# Designing a nanobody against an archaeal Sm-like protein

The target is a putative snRNP Sm-like protein from Archaea: MQKPLNVLNQAINNQVIVTLKGNREYRGVLDGYDPHMNLVLKNAEELINSEVVRKLTVAIVRGDNVIYISP

The starting nanobody, numbered sequentially rather than by an antibody scheme: QVQLQESGGGLVQTGGSLRLSCKASGRTSSLIVEAWSRQAPGKQREFVASIMRRIGLTYYSGSVKGRFTVSRDNAKETVYLQMNDLKPEDSAVYYCAAIDSYGDLLDPDDYDYWGRGTQVTVSS

A model of the two together, with the target as the first chain:
């Protein structure tokens, strides 16, 4: 029922940018989420300080580190 | 910690079916994903199927999609792998695994917990 869950519902199957603490980002296609905002991203990239450091095929991201999510 | 115990492996003929079970115990409330991987002799461990613990979202490798079904009984803390239309290529040790942190579902190094495995042998 929170604002982030509405964003997640609208973003399913679309590219998203997930911003985390510590200048960490994930970019990928949002494929799923749970009530704790744990996310599943397909074909994802992990970026640290705006540089790609890892590619993930089906990424699990813990919700407790997420600051915001944008298209 | 979390302990995972597989069961249900065995010998089956081509075209047959088996159902594997994985019982989870310990501090299971932190788990996000439960999954099955397999390893044949001389091959690397490979992802088979997974299920998100709380919402039931599933993922399958292409080699098993349409033949295998992963499911979960929340009350029993048990994950199942229903394997239909089995082929000799499916012969392997099947491992239950789980993630409570983060990572790539397809990368075995990202899994936090592993069971001991159960052997599945599919005869011609």
């Amino acid at each position: 029922m929170q604002k982030p869950l509405n964003v997640l519902n609208q973003a399913i199957n679309n590219q998203v940018i997930v911003t985390l603490k510590g200048n960490r980002e994930y970019r990928g296609v949002l494929d799923g989420y749970d009530p704790h905002m744990n996310l599943v991203l397909k074909n994802a990239e992990e970026l640290i300080n705006s540089e790609v450091v890892r590619k993930l095929t089906v990424a699990i991201v813990r919700g407790d580190n997420v600051i915001y999510i944008s298209p | 910690q979390v302990q995972l115990q597989e069961s249900g492996g065995g010998l089956v003929q081509t075209g047959g079916s088996l159902r594997l079970s994985c019982k989870a115990s310990g501090r299971t409330s932190s788990l996000i994903v439960e999954a099955w991987s397999r390893q044949a002799p001389g091959k690397q461990r490979e992802f088979v199927a997974s299920i998100m613990r709380r919402i039931g979202l599933t993922y399958y490798s292409g080699s098993v999609k349409g033949r295998f079904t992963v499911s979960r009984d929340n009350a029993k803390e048990t994950v199942y792998l229903q394997m239909n239309d089995l082929k000799p290529e499916d012969s392997a040790v099947y491992y239950c695994a789980a993630i409570d942190s983060y990572g790539d579902l397809l990368d075995p190094d990202d899994y936090d917990y592993w069971g001991r495995g159960t052997q599945v042998t599919v005869s011609s």

All structures and binding outcomes here are computer predictions, not measurements.

## 1. L105→Y

Swapping the nanobody's L105, in CDR3, for tyrosine is predicted to impair binding severely. The leucine forms a backbone-to-backbone hydrogen bond with target V58 and rests its side chain on V58 and I60. With tyrosine, no reliable complex emerges. A bulky ring may not fit so close to the target strand, so we keep the starting design.

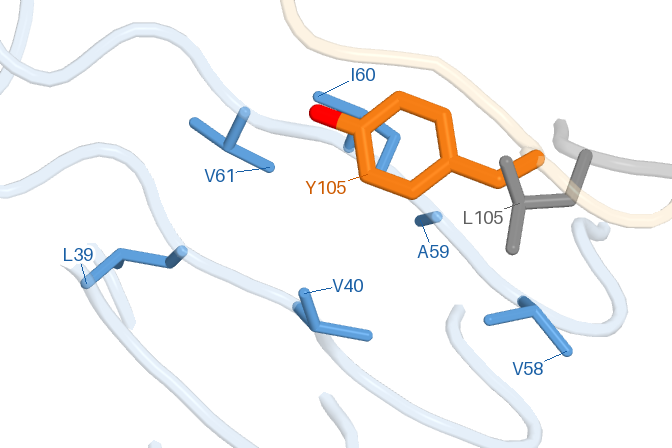
L105→Y overlaid on the earlier pose near target V58 and I60, with the old side chain gray, the new one orange and target residues blue. Only one of the repeated predictions is pictured each time, with dashes for its possible hydrogen bonds; the discussion ignores those that don't recur across predictions.

## 2. Y102→I

Isoleucine at CDR3 position 102 leaves predicted affinity about the same. The tyrosine only grazes target Y26 and I60, while isoleucine settles against Y26. That hydrophobic contact brings no clear gain, and the swap is not kept.

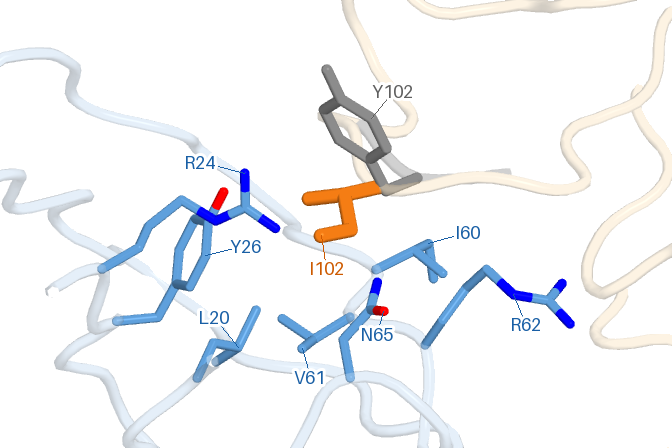
Y102→I with target R24, Y26 and I60.

## 3. I32→L

With leucine replacing I32 in CDR1, computed binding goes up. Both isomers touch target N38, I60 and R62, but new contacts appear elsewhere: binder M52 meets target I60, binder I55 meets Y33, and binder L106 meets V58. Moving the side chain's branch outward may let the neighboring loops sit more snugly. This becomes the current lead.

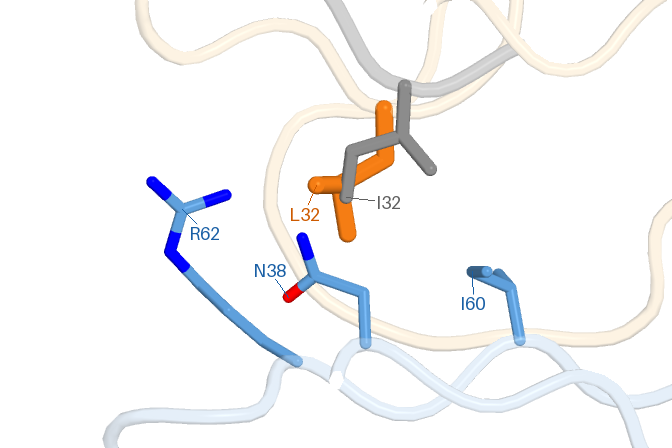
I32→L with target N38, I60 and R62.

## 4. Y102→I

On the L32 background, Y102→I makes no real difference to computed binding. Here the tyrosine hydrogen-bonds to target R24, and isoleucine trades that bond for contact with Y26. The two interactions seem to be worth about the same, so Y102 stays.

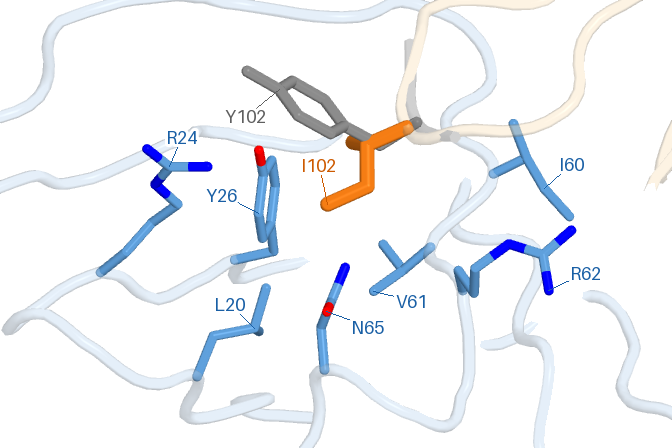
Y102→I with target R24 and Y26.

## 5. L32→M and L105→F

Predicted affinity falls sharply with methionine at 32 and phenylalanine at 105. The two leucines approach target I60 from CDR1 and CDR3, and the variant has no dependable docked structure. Another ring at 105 is suspect after step 1, but the swaps cannot be judged separately. Both are dropped.

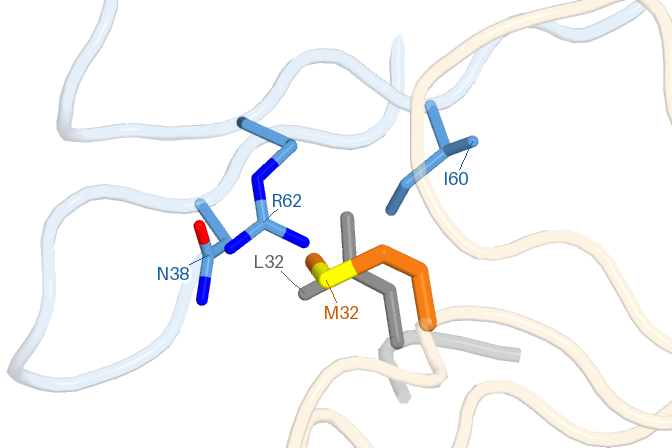
L32→M with target N38, I60 and R62.

## 6. S30→D and V33→M

Together, these CDR1 swaps are expected to reduce affinity. D30 keeps the serine's backbone hydrogen bond to target R62 and adds a salt bridge to it. M33 touches target I60, as valine did, but binder M52 loses its own contact there. The longer methionine may disturb the packing, though either swap could be responsible. Despite the new salt bridge, the pair is discarded.

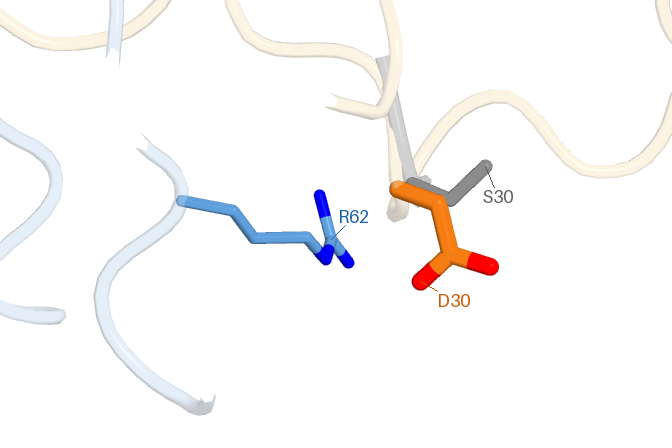
S30→D with target R62.

## 7. Y102→D

Aspartate at 102 makes predicted binding much weaker. The current lead's tyrosine hydrogen-bonds to target R24, so an acid might look like a natural partner, yet no convincing pose forms. Isoleucine gives up the same bond harmlessly, which suggests the trouble is a charge, or a lack of hydrophobic surface, beside target Y26. The swap is rejected.

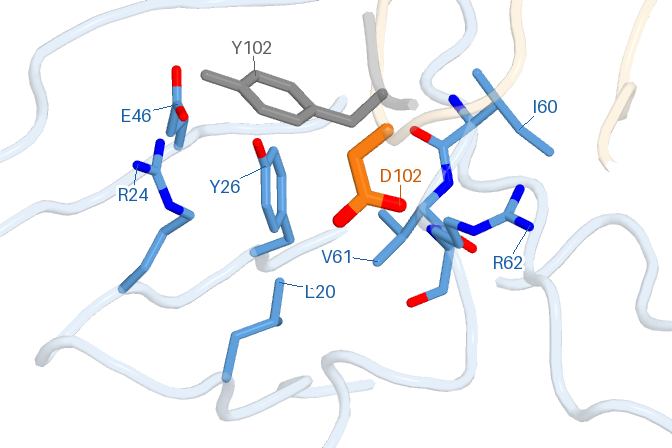
Y102→D overlaid on the earlier pose, with target R24, Y26 and E46.

## 8. L105→V

Valine at 105 is predicted to improve binding. It preserves leucine's backbone bond with target V58 and its contacts with V58 and I60, while binder I55 gains a contact with target G32. Valine is compact and favors strand geometry, which plausibly suits a residue paired with a target strand. The current lead now carries L32 and V105.

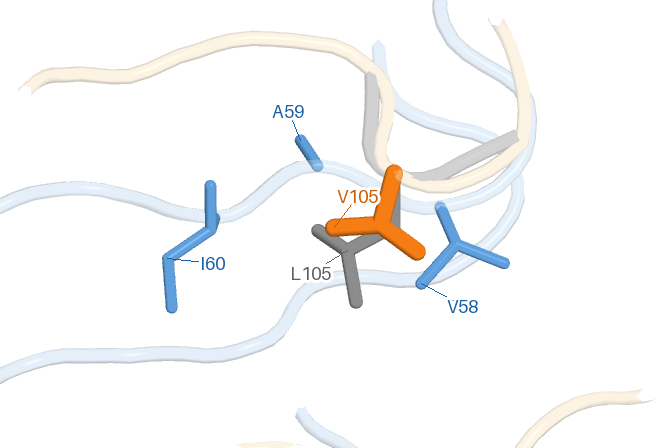
L105→V with target V58, A59 and I60.

## 9. L31→I and S101→D

Computed binding goes down steeply when L31→I in CDR1 joins S101→D in CDR3. L31 has no consistent target contact and S101 only brushes target R62, yet the variant cannot be placed with confidence. These sparse contacts do not explain the loss, and neither swap is kept.

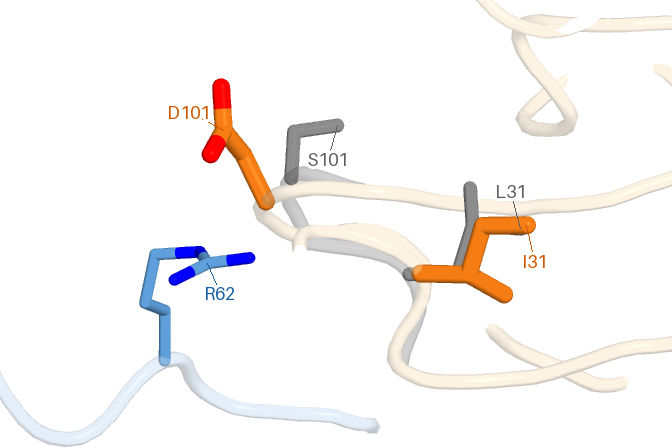
S101→D and L31→I overlaid on the earlier pose, with target R62.

## 10. D104→E

Lengthening CDR3's D104 to glutamate is expected to reduce affinity drastically. The aspartate lies against target L56 and T57 and hydrogen-bonds to the backbone of T57 and V58. Glutamate has the same charge but gives no reliable pose, probably because its extra carbon carries the carboxylate past those backbone partners. D104 stays.

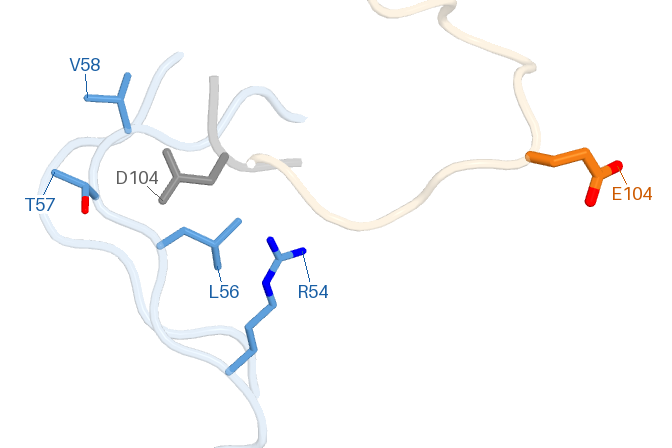
D104→E overlaid on the earlier pose, with target L56, T57 and V58.

## 11. Y59→K and D100→G

Predicted affinity falls a long way with this pair. Y59, in CDR2, hydrogen-bonds to target D31 and covers V40 and V58, while D100, in CDR3, binds target R62 through a backbone hydrogen bond. The variant has no credible docked arrangement. Lysine lacks the flat ring and glycine may loosen the loop, so either could be at fault. The current lead stands.

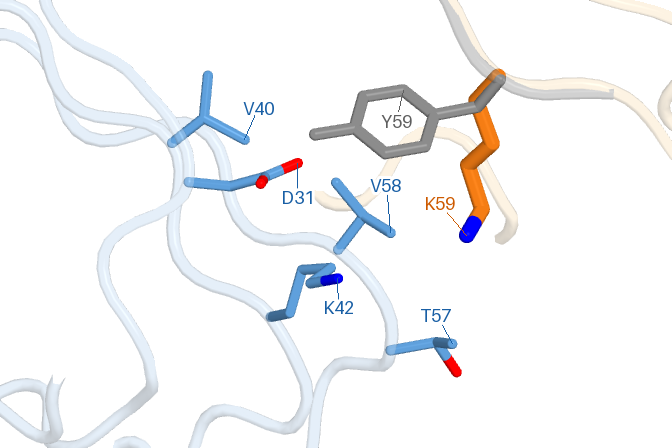
Y59→K overlaid on the earlier pose, with target D31, V40 and V58.

## 12. V105→W

Tryptophan at 105 is predicted to impair binding heavily. Valine's backbone pairing and close fit against target V58 and I60 give way to an uncertain pose. All three variants with a ring here have now fared badly, consistent with a space sized for a modest aliphatic side chain. We keep valine.

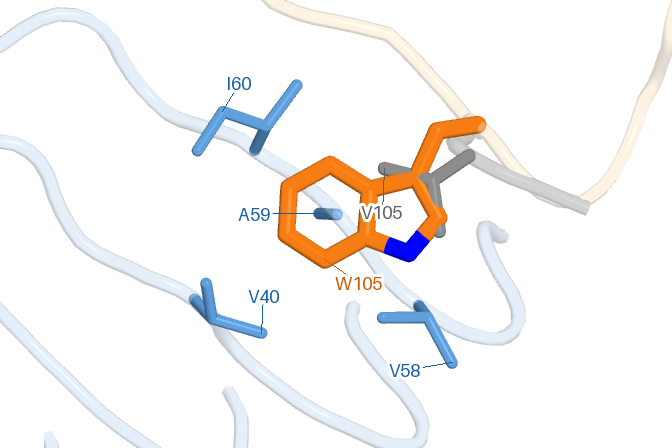
V105→W overlaid on the earlier pose, with target V40, V58 and I60.

## 13. Y59→H

With histidine at 59, predicted binding is far weaker. No trustworthy complex forms, even though histidine is aromatic and can hydrogen-bond. Being shorter and more polar than tyrosine, it probably cannot both reach target D31 and cover V40 and V58. Y59 remains.

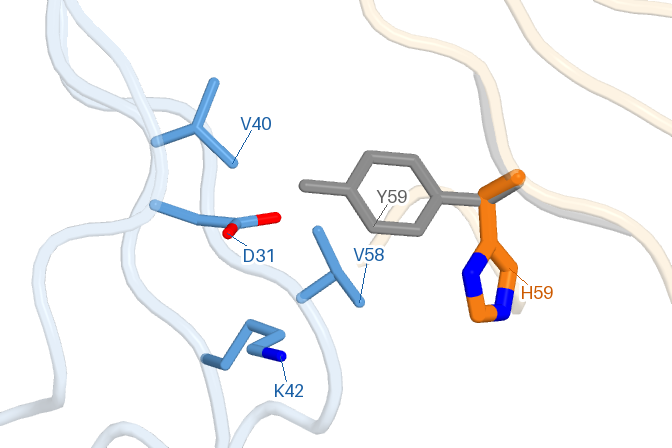
Y59→H overlaid on the earlier pose, with target D31, V40 and V58.

## 14. M52→A and Y102→I

Alanine at CDR2 position 52 together with isoleucine at 102 is expected to enhance affinity. M52 presses on target V40, which alanine hardly reaches, and I102 again exchanges the R24 hydrogen bond for contact with Y26. Since Y102→I was neutral twice, extra room at 52 may be what helps, but alanine is not tested alone. Both swaps join the current lead.

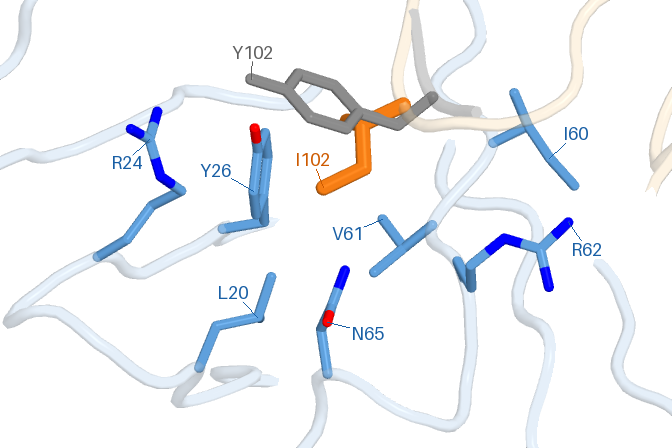
Y102→I with target R24, Y26 and I60.

## 15. S30→Y and A52→W

Predicted affinity falls markedly with these two aromatic swaps. Y30 retains the backbone bond to target R62. W52 reaches far beyond alanine, touching target G32, Y33, D34, N38, L39, V40 and I60, while binder I55 loses G32, Y33 and N38. Tryptophan seems to displace a well-placed neighbor, although Y30 may share the blame. Neither is carried forward.

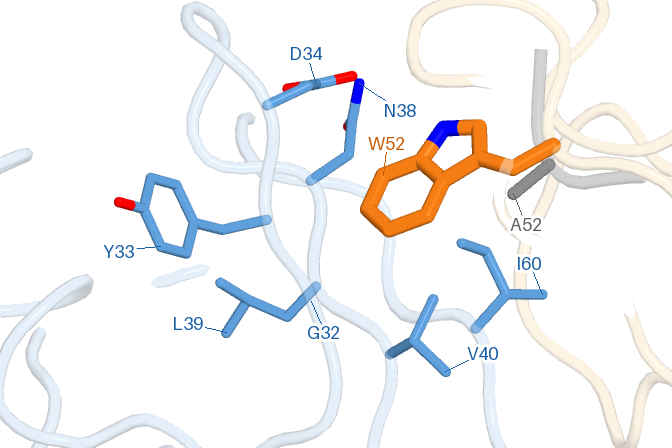
A52→W with target G32, Y33, N38, V40 and I60.

## 16. R53→V and S101→D

Computed binding holds about level with R53→V in CDR2 and S101→D. Neither residue at 53 makes a lasting target contact. S101 only skims target I60 and R62, whereas D101 forms a backbone-to-backbone bond with R62 and a hydrogen bond to N65. The cost of taking aspartate out of water may offset those bonds. The current lead is unchanged.

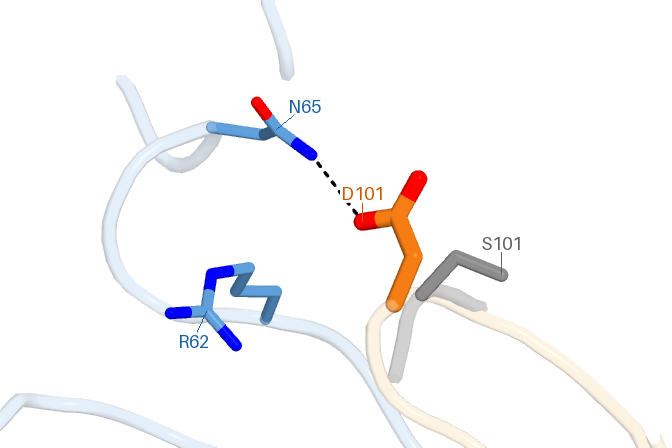
S101→D with target R62 and N65.

## 17. L31→I

By itself, L31→I leaves predicted affinity essentially unchanged. Leucine just brushes target R62 and isoleucine makes no stable contact, so little is at stake, and L31 stays. Both swaps from step 9 have now been tolerated separately, so that loss may reflect their combination or the earlier background.

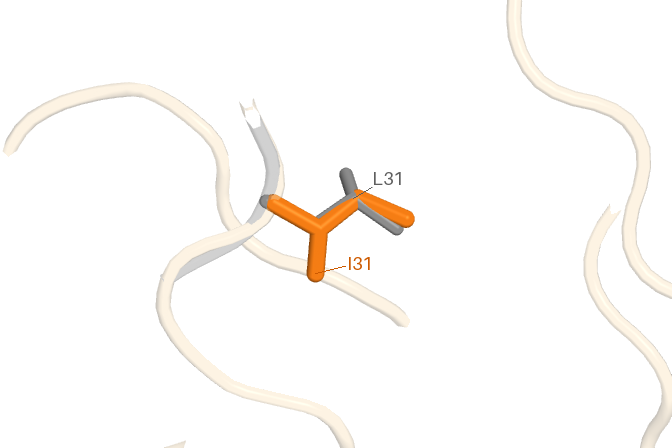
L31→I, with no target residue close enough to be drawn.

## What this target wants

The best design is the one from step 14, carrying I32→L, M52→A, Y102→I and L105→V. Its modelled interface is confident, and its predicted binding is far stronger than that of the starting nanobody.

Its sequence: QVQLQESGGGLVQTGGSLRLSCKASGRTSSLLVEAWSRQAPGKQREFVASIARRIGLTYYSGSVKGRFTVSRDNAKETVYLQMNDLKPEDSAVYYCAAIDSIGDVLDPDDYDYWGRGTQVTVSS

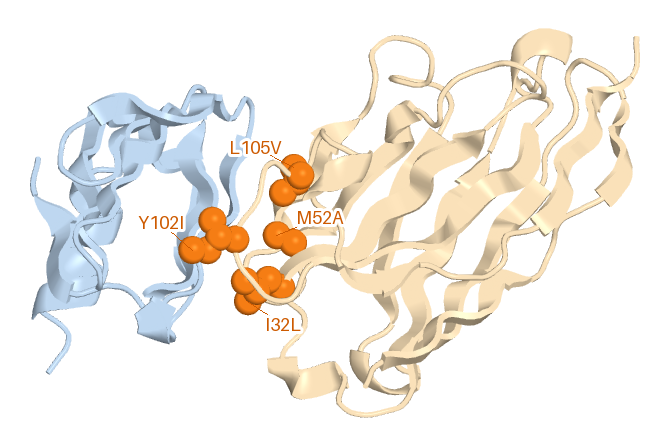
The final complex, with the target pale blue, the nanobody pale orange and side chains that differ from the start as orange spheres.

The predictions favor a CDR3 that pairs with the target's strand, with binder G103 bonding to I60 and V105 to V58, backbone to backbone. Position 105 does best with a compact aliphatic side chain, valine ahead of leucine, and 104 needs aspartate's short reach. At 102, either tyrosine or isoleucine serves.

Around this pairing, the models prefer close hydrophobic packing. Binder L32, V33 and I99 gather on target I60, with leucine preferred to isoleucine at 32. In CDR2, Y59 links target D31 to the V40 and V58 patch, and a small residue at 52 appears to leave I55 room to lie across G32, Y33 and N38. Backbone bonds from binder S30 and D100 to target R62, and a salt bridge from binder D110 to target R54, are also present, though their value is not isolated.

The predictions argue against rings at 105, glutamate at 104, aspartate at 102, histidine at 59 and, less certainly, lysine at 59 or bulk at 52. Added contacts alone are a poor guide, since variants with a new salt bridge, new hydrogen bonds or a broadly packed tryptophan bring no predicted gain.